# Nanobody design against head closure Hc1

Target, head closure Hc1: MAKYDYAGAEKRARKQIDRYGTKYEGVRPAYVYRDESGKEVKVPQGTVSAVGLPVDFGFAEYQNLGVSVGDVKFICYSDDVLKVGDRFTLLGKTFRIKDPRPVAPGGSTIVYRCHMTGV

Starting nanobody, numbered sequentially along the chain: EVQLVESGGGLVQAGDSLRLSCTASGRTLDGYRVAWFRQAPGKEREFVSVIVVPFDETDYADSVRGRFSISADSAKNTVYLQMNSLKPEDTAVYYCAVGPLATGRGYYSPEAYDHWGQGTQVTVSS

In silico complex, binder last:
């Protein structure tokens, strides 16, 4: 039996994000792929949402993540599974997820610390 | 109208400790980041430490890491800088500054901060 309270940790993290953040509606760009039979499958543009806020990167993150000037963290939670390429408007500017960086201590994502870069 | 008031500076001997305070009015610090910068005579203002108040995330300049500690008391709208093992090279005017959580410029740059205190003098004699 696990001793760590994952449901409680998720609730606390979401409450903290709710306090400082807001809901964002984002865009998942259209893409194509080939299925296991080699057929081209087109996936149309979709929507995603998240509740969160942008935050600057710290020094260690600059060193470890290849952060460019203008990049921000997006601290958020979502009922969607956030992916590379998902786009959100933050600080009046369009960003894309370069790396979603989920926090998943029990294997389930409770929050994300997305690396966002300008489109 | 945001105002920041630093206090706790003074004259001390090398090896002593001091605790600086930065109290804000006109804005709750909860929701922002707060940094300490310092400026010695004839030198550029340099980053000392930062706290990202909502998440209690801290960082320090290499020259003070292990000796200085930053903390926040949101109920008092105050950020503290505990300065231990002080050295003569720590002599400077210490400024607190507050800024938004995201600018895209990081937190080392003075330009990332929109409000500044008037400073408090710290003098460390040998």
């Amino acid at each position: 039996m696990a001793k760590y309270d994952y449901a409680g940790a998720e609730k606390r993290a979401r409450k903290q994000i709710d306090r400082y953040g807001t809901k964002y509606e984002g865009v998942r760009p259209a893409y194509v792929y080939r299925d296991e039979s080699g057929k081209e499958v087109k996936v149309p543009q979709g929507t995603v949402s998240a509740v969160g806020l942008p935050v600057d990167f710290g020094f260690a993150e600059y060193q470890n993540l290849g952060v460019s000037v203008g990049d921000v963290k997006f601290i958020c939670y979502s009922d969607d599974v956030l992916k590379v390429g998902d786009r959100f408007t933050l600080l009046g500017k369009t960003f894309r997820i370069k790396d979603p960086r989920p926090v998943a201590p029990g294997g389930s994502t409770i929050v994300y610390r997305c690396h966002m870069t300008g489109v | 109208e945001v105002q920041l008031v630093e206090s706790g500076g003074g004259l001390v001997q090398a090896g002593d400790s001091l605790r600086l305070s930065c109290t804000a009015s006109g804005r709750t610090l909860d929701g922002y980041r707060v940094a300490w910068f310092r400026q010695a005579p004839g030198k550029e203002r340099e980053f000392v430490s930062v706290i990202v108040v909502p998440f209690d995330e801290t960082d320090y300049a290499d020259s003070v890491r292990g000796r200085f500690s930053i903390s926040a008391d949101s109920a008092k709208n105050t950020v503290y800088l505990q300065m231990n093992s002080l050295k003569p090279e720590d002599t400077a005017v210490y400024y607190c500054a507050v800024g938004p959580l995201a600018t895209g410029r990081g937190y080392y740059s003075p330009e990332a901060y929109d409000h500044w205190g008037q400073g408090t003098q710290v003098t460390v004699s040998s």

All structures and binding effects described here come from calculation, and none has been measured in a laboratory.

## P54V

What happens when the binder's P54, in CDR2, becomes valine?

Predicted affinity falls. Proline lies against the target's helical Y20, and its backbone hydrogen-bonds to target Q16. Valine touches both residues but loses the hydrogen bond, perhaps because proline's ring holds the loop in a suitable shape. The starting sequence remains the template, the best design so far, on which each candidate is built.

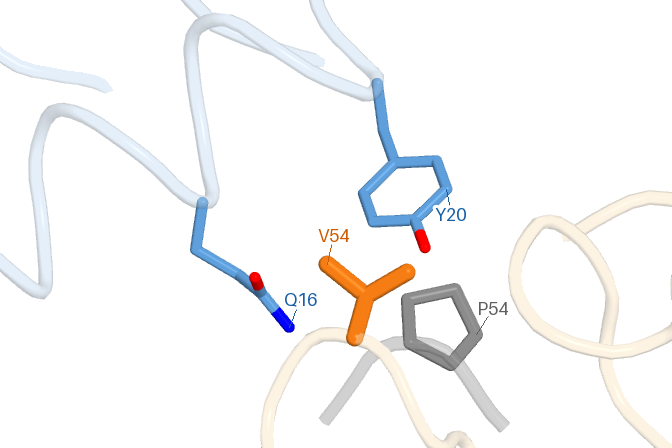
P54V beside target Q16 and Y20, with the old side chain gray, the new one orange and target residues blue. Dashes in these pictures mark polar contacts in a single prediction; some don't hold up in repeat predictions, and the text doesn't count them.

## L101R

How does arginine fare in place of the binder's L101, in CDR3?

It brings a large predicted loss. Leucine rests on target V55 and shares a backbone hydrogen bond with target D56. With arginine, the binder cannot be placed reliably. A charged side chain probably suits this nonpolar stretch of strand poorly, and leucine stays.

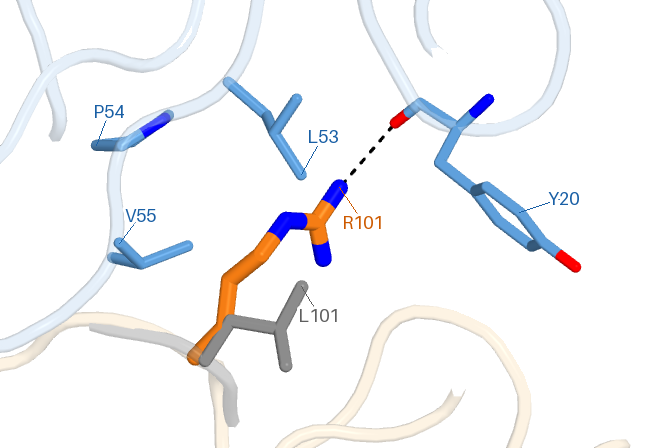
L101R with target Y20, L53, P54 and V55.

## D59F

And if the binder's D59, in CDR2, is changed to phenylalanine?

The calculation favors it. Aspartate only grazes the target's own F59, whereas the new ring settles against target G58. Glycine leaves its backbone exposed, plausibly offering a flat surface for an aromatic ring. D59F joins the template.

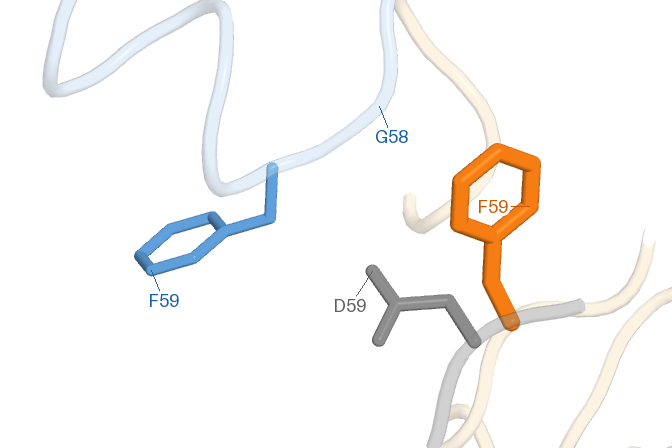
D59F next to target G58 and F59.

## L101W

What does tryptophan do at binder position 101?

Predicted affinity is lower, so the template keeps leucine. Tryptophan preserves the backbone bond to target D56 and reaches target Y20 and L53. Binder P54 also gains contact with target L53, and binder F55 with target I17. These additions do not explain the loss, and they show that a design can touch more of the target yet fare worse.

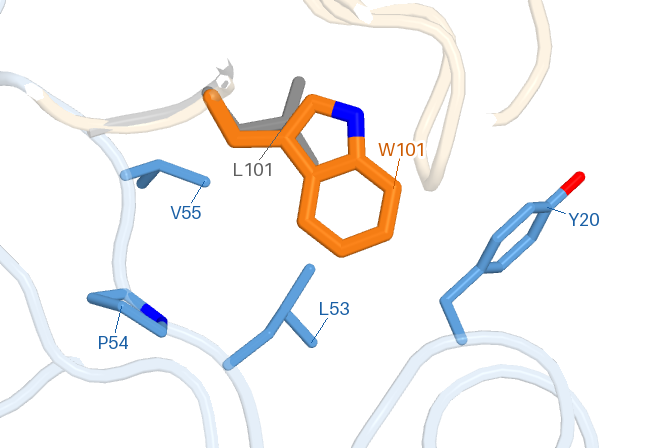
L101W among target Y20, L53, P54 and V55.

## Y107S

What follows from shortening the binder's Y107, in CDR3, to serine?

Predicted affinity falls sharply. Tyrosine covers the target loop of D56, F57 and G58 and hydrogen-bonds to the D56 backbone. Serine instead bonds to the backbone of target F57, through both its own backbone and its hydroxyl.

Elsewhere, binder E57 gains a salt bridge to target K73 but nears the like charge of target E61, which binder F59 now touches. In this setting, the new contacts apparently fail to make up for the ring, and the change is dropped.

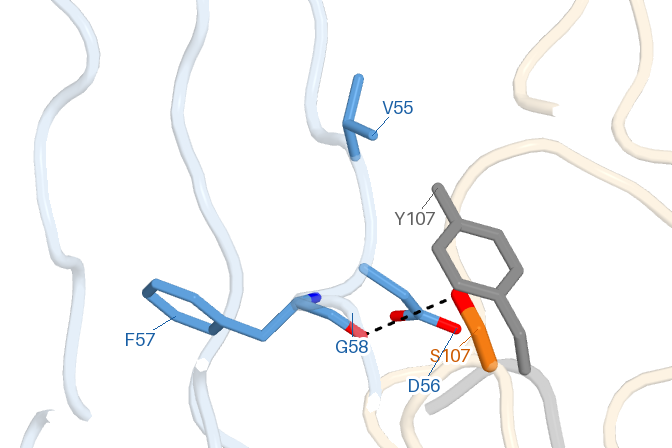
Y107S along target V55, D56, F57 and G58.

## R33E, G106A and Y107F

How does a candidate carrying R33E in CDR1, with G106A and Y107F in CDR3, compare?

It is strongly disfavored by the calculation and has no dependable binding arrangement. In the template, binder R33 forms a salt bridge with target D56, the backbone of binder G106 bonds to target D56 and Y62, and binder Y107 bonds to the D56 backbone. Glutamate could repel D56, alanine restricts the backbone, and phenylalanine lacks tyrosine's hydroxyl. Any of these could contribute, and none is kept.

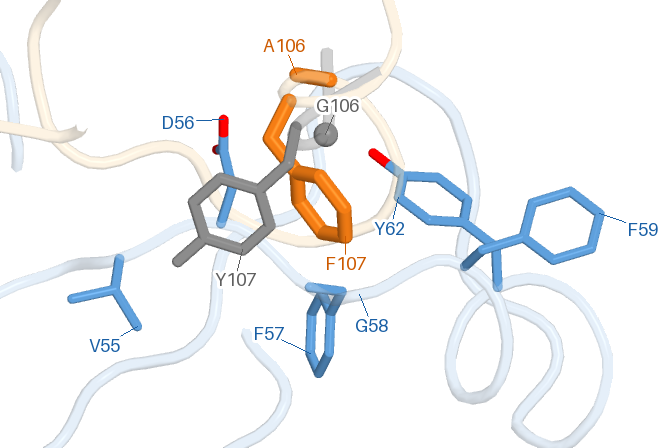
Y107F and G106A laid onto the earlier design's pose, near target V55 through F59 and Y62.

## R33G

What if the side chain of binder R33 is removed, leaving glycine?

The result is a predicted loss. Arginine leans against target D56 and pairs with its charge, while glycine makes no lasting contact. Binder Y107 also loses touch with target G58. This suggests that a positive side chain facing D56 is useful, and the template is unchanged.

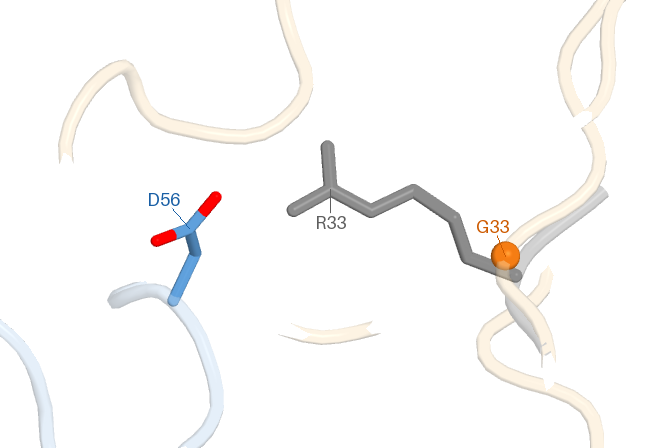
R33G opposite target D56.

## P54L, L101R and R105F

What comes of combining P54L in CDR2 with L101R and R105F in CDR3?

Predicted affinity is far lower, and the model of the complex is uncertain. The changes replace the binder proline beside target Q16 and Y20, the leucine whose backbone bonds to target D56, and an arginine that only brushes target D56 and Y62. L101R alone gives a similar outcome and could suffice here, so little is learned about the other two. All are discarded.

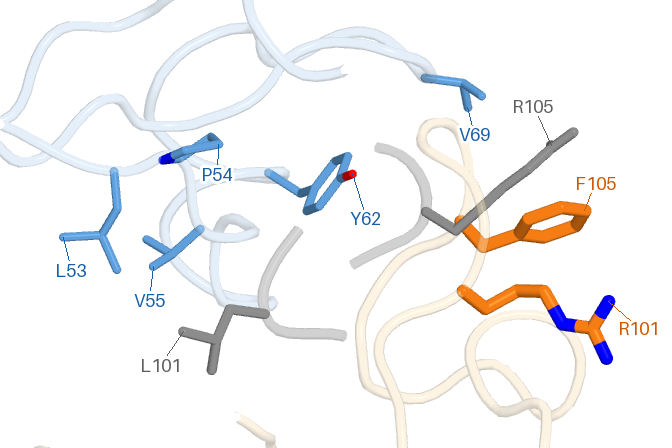
L101R and R105F laid onto the earlier design's pose, with target L53, P54, V55, Y62 and V69.

## Y107K

How is lysine received at binder position 107?

The calculation strongly disfavors it and finds no trustworthy placement for the binder. Although the acidic target D56 is nearby, tyrosine's contacts there involve the loop's surface and backbone. A flexible, charged chain may be a poor match for them. The template retains tyrosine.

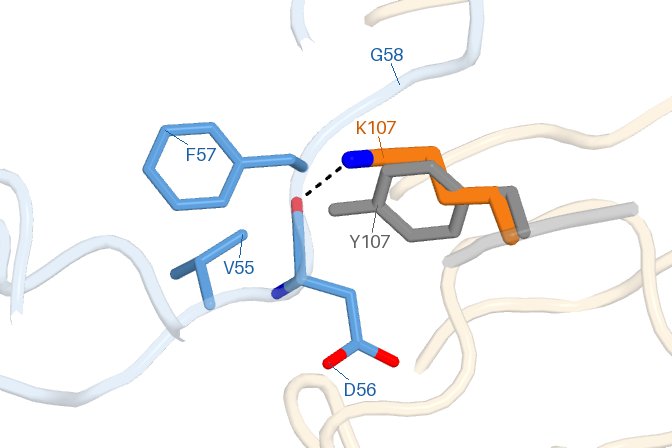
Y107K by target V55, D56, F57 and G58.

## G31I

What is the effect of turning the binder's G31, in CDR1, into isoleucine?

Predicted affinity rises. Glycine scarcely reaches target Y20, but isoleucine sits against it. Binder F55 also gains contact with target I17 and V55, and binder L101 with target L53, while binder D30 loses its salt bridge to target R19. Better nonpolar coverage of the helix and neighboring strand seems to outweigh that charge pair. G31I is carried forward.

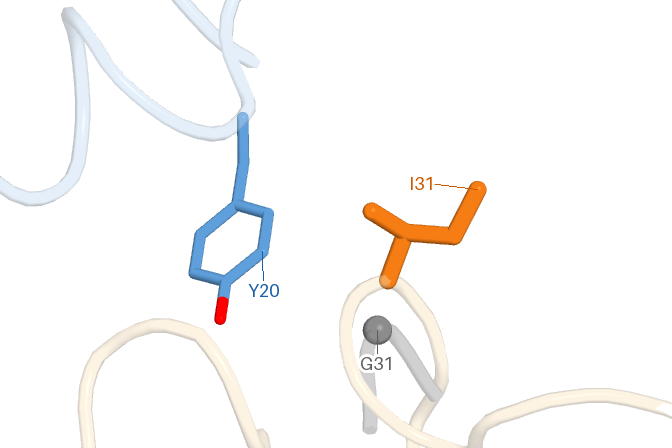
G31I beside target Y20.

## Y107S with I31 present

How does Y107S perform now that the template carries I31?

It is again a large predicted loss. Serine trades tyrosine's coverage of target D56 through G58, and its bond to the D56 backbone, for hydrogen bonds to the target F57 backbone. Binder R33 moves snugly against target D56 and binder V52 meets target V55, while binder E57 approaches the similarly charged target E61. I31 does not rescue the change, which is set aside.

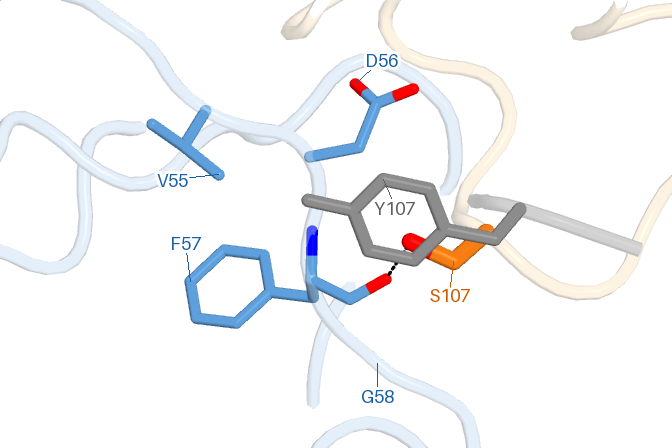
Y107S in the I31 design, with target V55, D56, F57 and G58.

## R33K, Y107S and Y108F

What happens when Y107S arrives together with R33K in CDR1 and Y108F in CDR3?

Together they give a predicted gain and all enter the template. Binder K33 keeps the salt bridge to target D56 and nestles against it. Binder S107 bonds to the target F57 backbone as before. Binder F108 extends tyrosine's contact with target F59 to G58 and Y62, possibly making up for some of the coverage lost at 107.

Binder E57 gains salt bridges to target K73 and R113, despite nearing target E61, and binder G106 loses its backbone bond to target D56. This candidate cannot apportion the credit, but it shows that a change disfavored alone can belong to a favored combination.

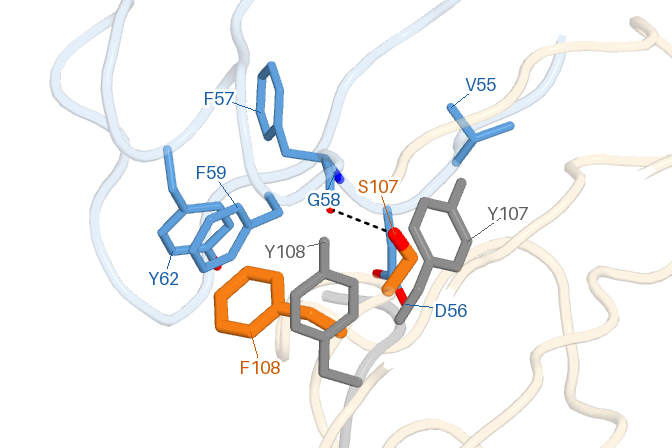
Y107S and Y108F with target V55 through F59 and Y62.

## K33F, F55Y and S107D

Where do K33F in CDR1, F55Y in CDR2 and S107D in CDR3 take the design?

Predicted affinity falls steeply, with no reliable model of the bound state. K33F removes the charge that pairs with target D56. F55Y adds a hydroxyl to a ring seated among target A13, Q16, I17, L53, V55 and I75, a mostly nonpolar patch. S107D puts an acid near target D56, in place of the serine bonded to target F57. Their effects cannot be separated, and none is adopted.

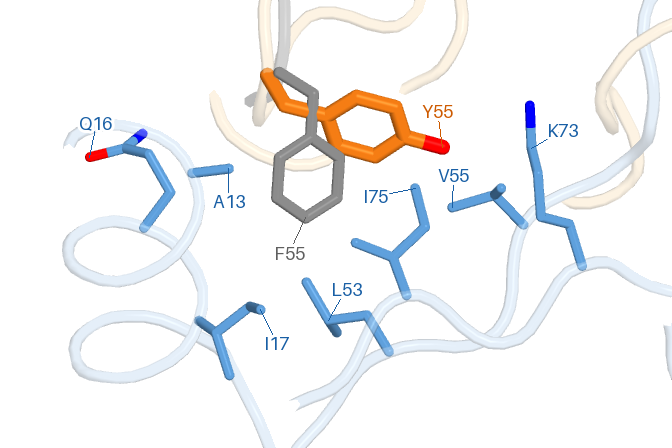
F55Y laid onto the earlier design's pose, among target A13, Q16, I17, L53, V55, K73 and I75.

## D30E

What does lengthening the binder's D30, in CDR1, to glutamate do?

Predicted affinity is essentially unchanged. Both acids touch and hydrogen-bond to target Y20. Glutamate also forms a salt bridge with target R19, but binder E57 loses its bridge to target R113. The two effects may cancel, or these charge pairs may simply contribute little. Aspartate stays.

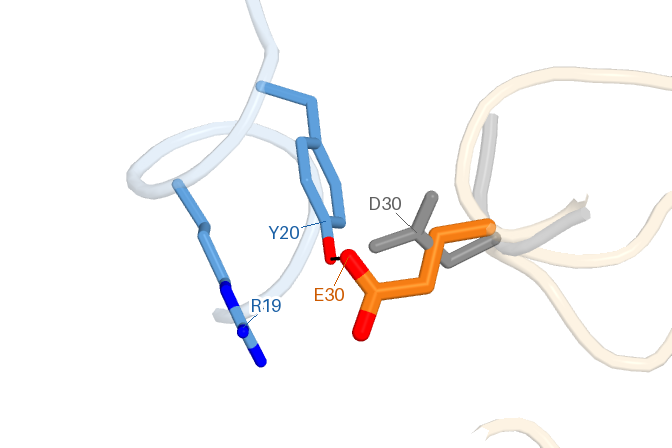
D30E near target R19 and Y20.

## K33R

What if binder K33 returns to arginine?

Predicted affinity is much lower, so lysine remains. Both residues lie against target D56 and form a salt bridge with it, and binder V52 even gains contact with target V55. The contacts leave the loss unexplained. The reversal does isolate lysine as important alongside binder S107 and F108, where the two positive residues are not interchangeable.

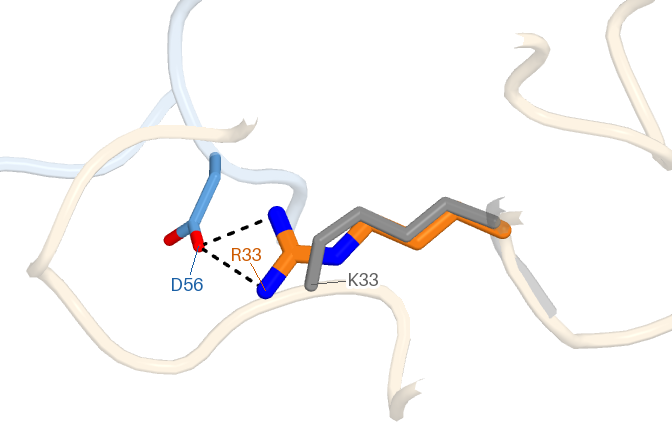
K33R facing target D56.

## R105Y

How does tyrosine compare with the binder's R105, in CDR3?

The calculation shows no clear preference. Arginine only skims target D56 and Y62. Tyrosine finds target V69 in a nearby loop, while binder E57 loses its salt bridge to target R113. Position 105 appears to contribute little with either residue, and the template keeps arginine.

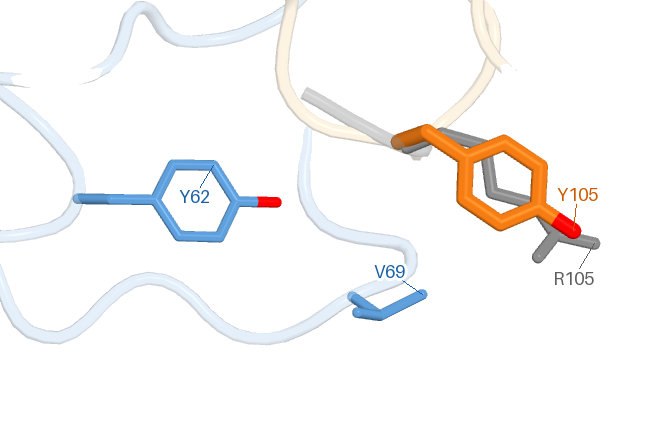
R105Y with target Y62 and V69.

## F108L

What is the result of exchanging the binder's F108 for leucine?

It is disfavored by the calculation. Phenylalanine spans target G58, F59 and Y62, where the loop runs into a helix, but leucine retains only F59. Binder L101 also loses target L53, although binder V52 gains target V55. A broad ring probably covers this aromatic patch better than a branched chain, and F108 stays.

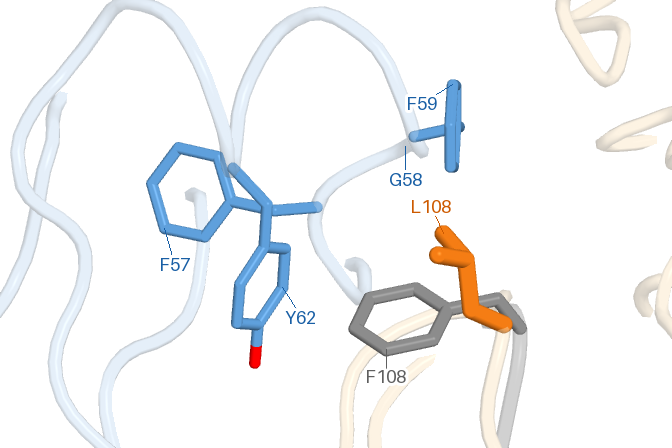
F108L beside target F57, G58, F59 and Y62.

## The resulting design

The best design overall carries G31I, R33K, D59F, Y107S and Y108F. Its predicted affinity is far higher than that of the starting nanobody, and its interface is modelled with confidence.

Its sequence is: EVQLVESGGGLVQAGDSLRLSCTASGRTLDIYKVAWFRQAPGKEREFVSVIVVPFDETFYADSVRGRFSISADSAKNTVYLQMNSLKPEDTAVYYCAVGPLATGRGSFSPEAYDHWGQGTQVTVSS

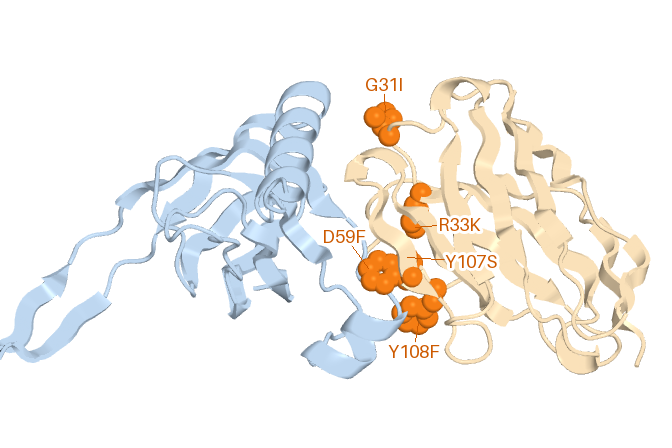
The whole final complex, with the target pale blue, the binder pale orange and side chains that differ from the start as orange spheres.

## What Hc1 wants from a binder

The predictions favor nonpolar coverage of the target's Y20 helix and adjacent strand. Binder I31 and P54 meet target Y20, binder F55 sits between helix and strands, and binder L101 and A102 cover the strand around target V55. Proline is preferred to valine at 54, and leucine to tryptophan or arginine at 101.

Target D56 is the polar center of the modelled interface. It hydrogen-bonds with binder L101, T103 and G104 and pairs with a positive side chain at binder position 33, which should be lysine when S107 and F108 are present.

Around target G58, F59 and Y62, the predictions favor phenylalanine at binder positions 59 and 108. Serine at 107 belongs to a favored design only together with K33 and F108; with R33, it fares poorly each time.

The calculations argue against stripping the side chain at binder position 33, putting a positive charge at 101 or 107, or replacing the ring at 108 with leucine. Binder positions 30 and 105 tolerate the single changes tried, but their added contacts bring no predicted gain.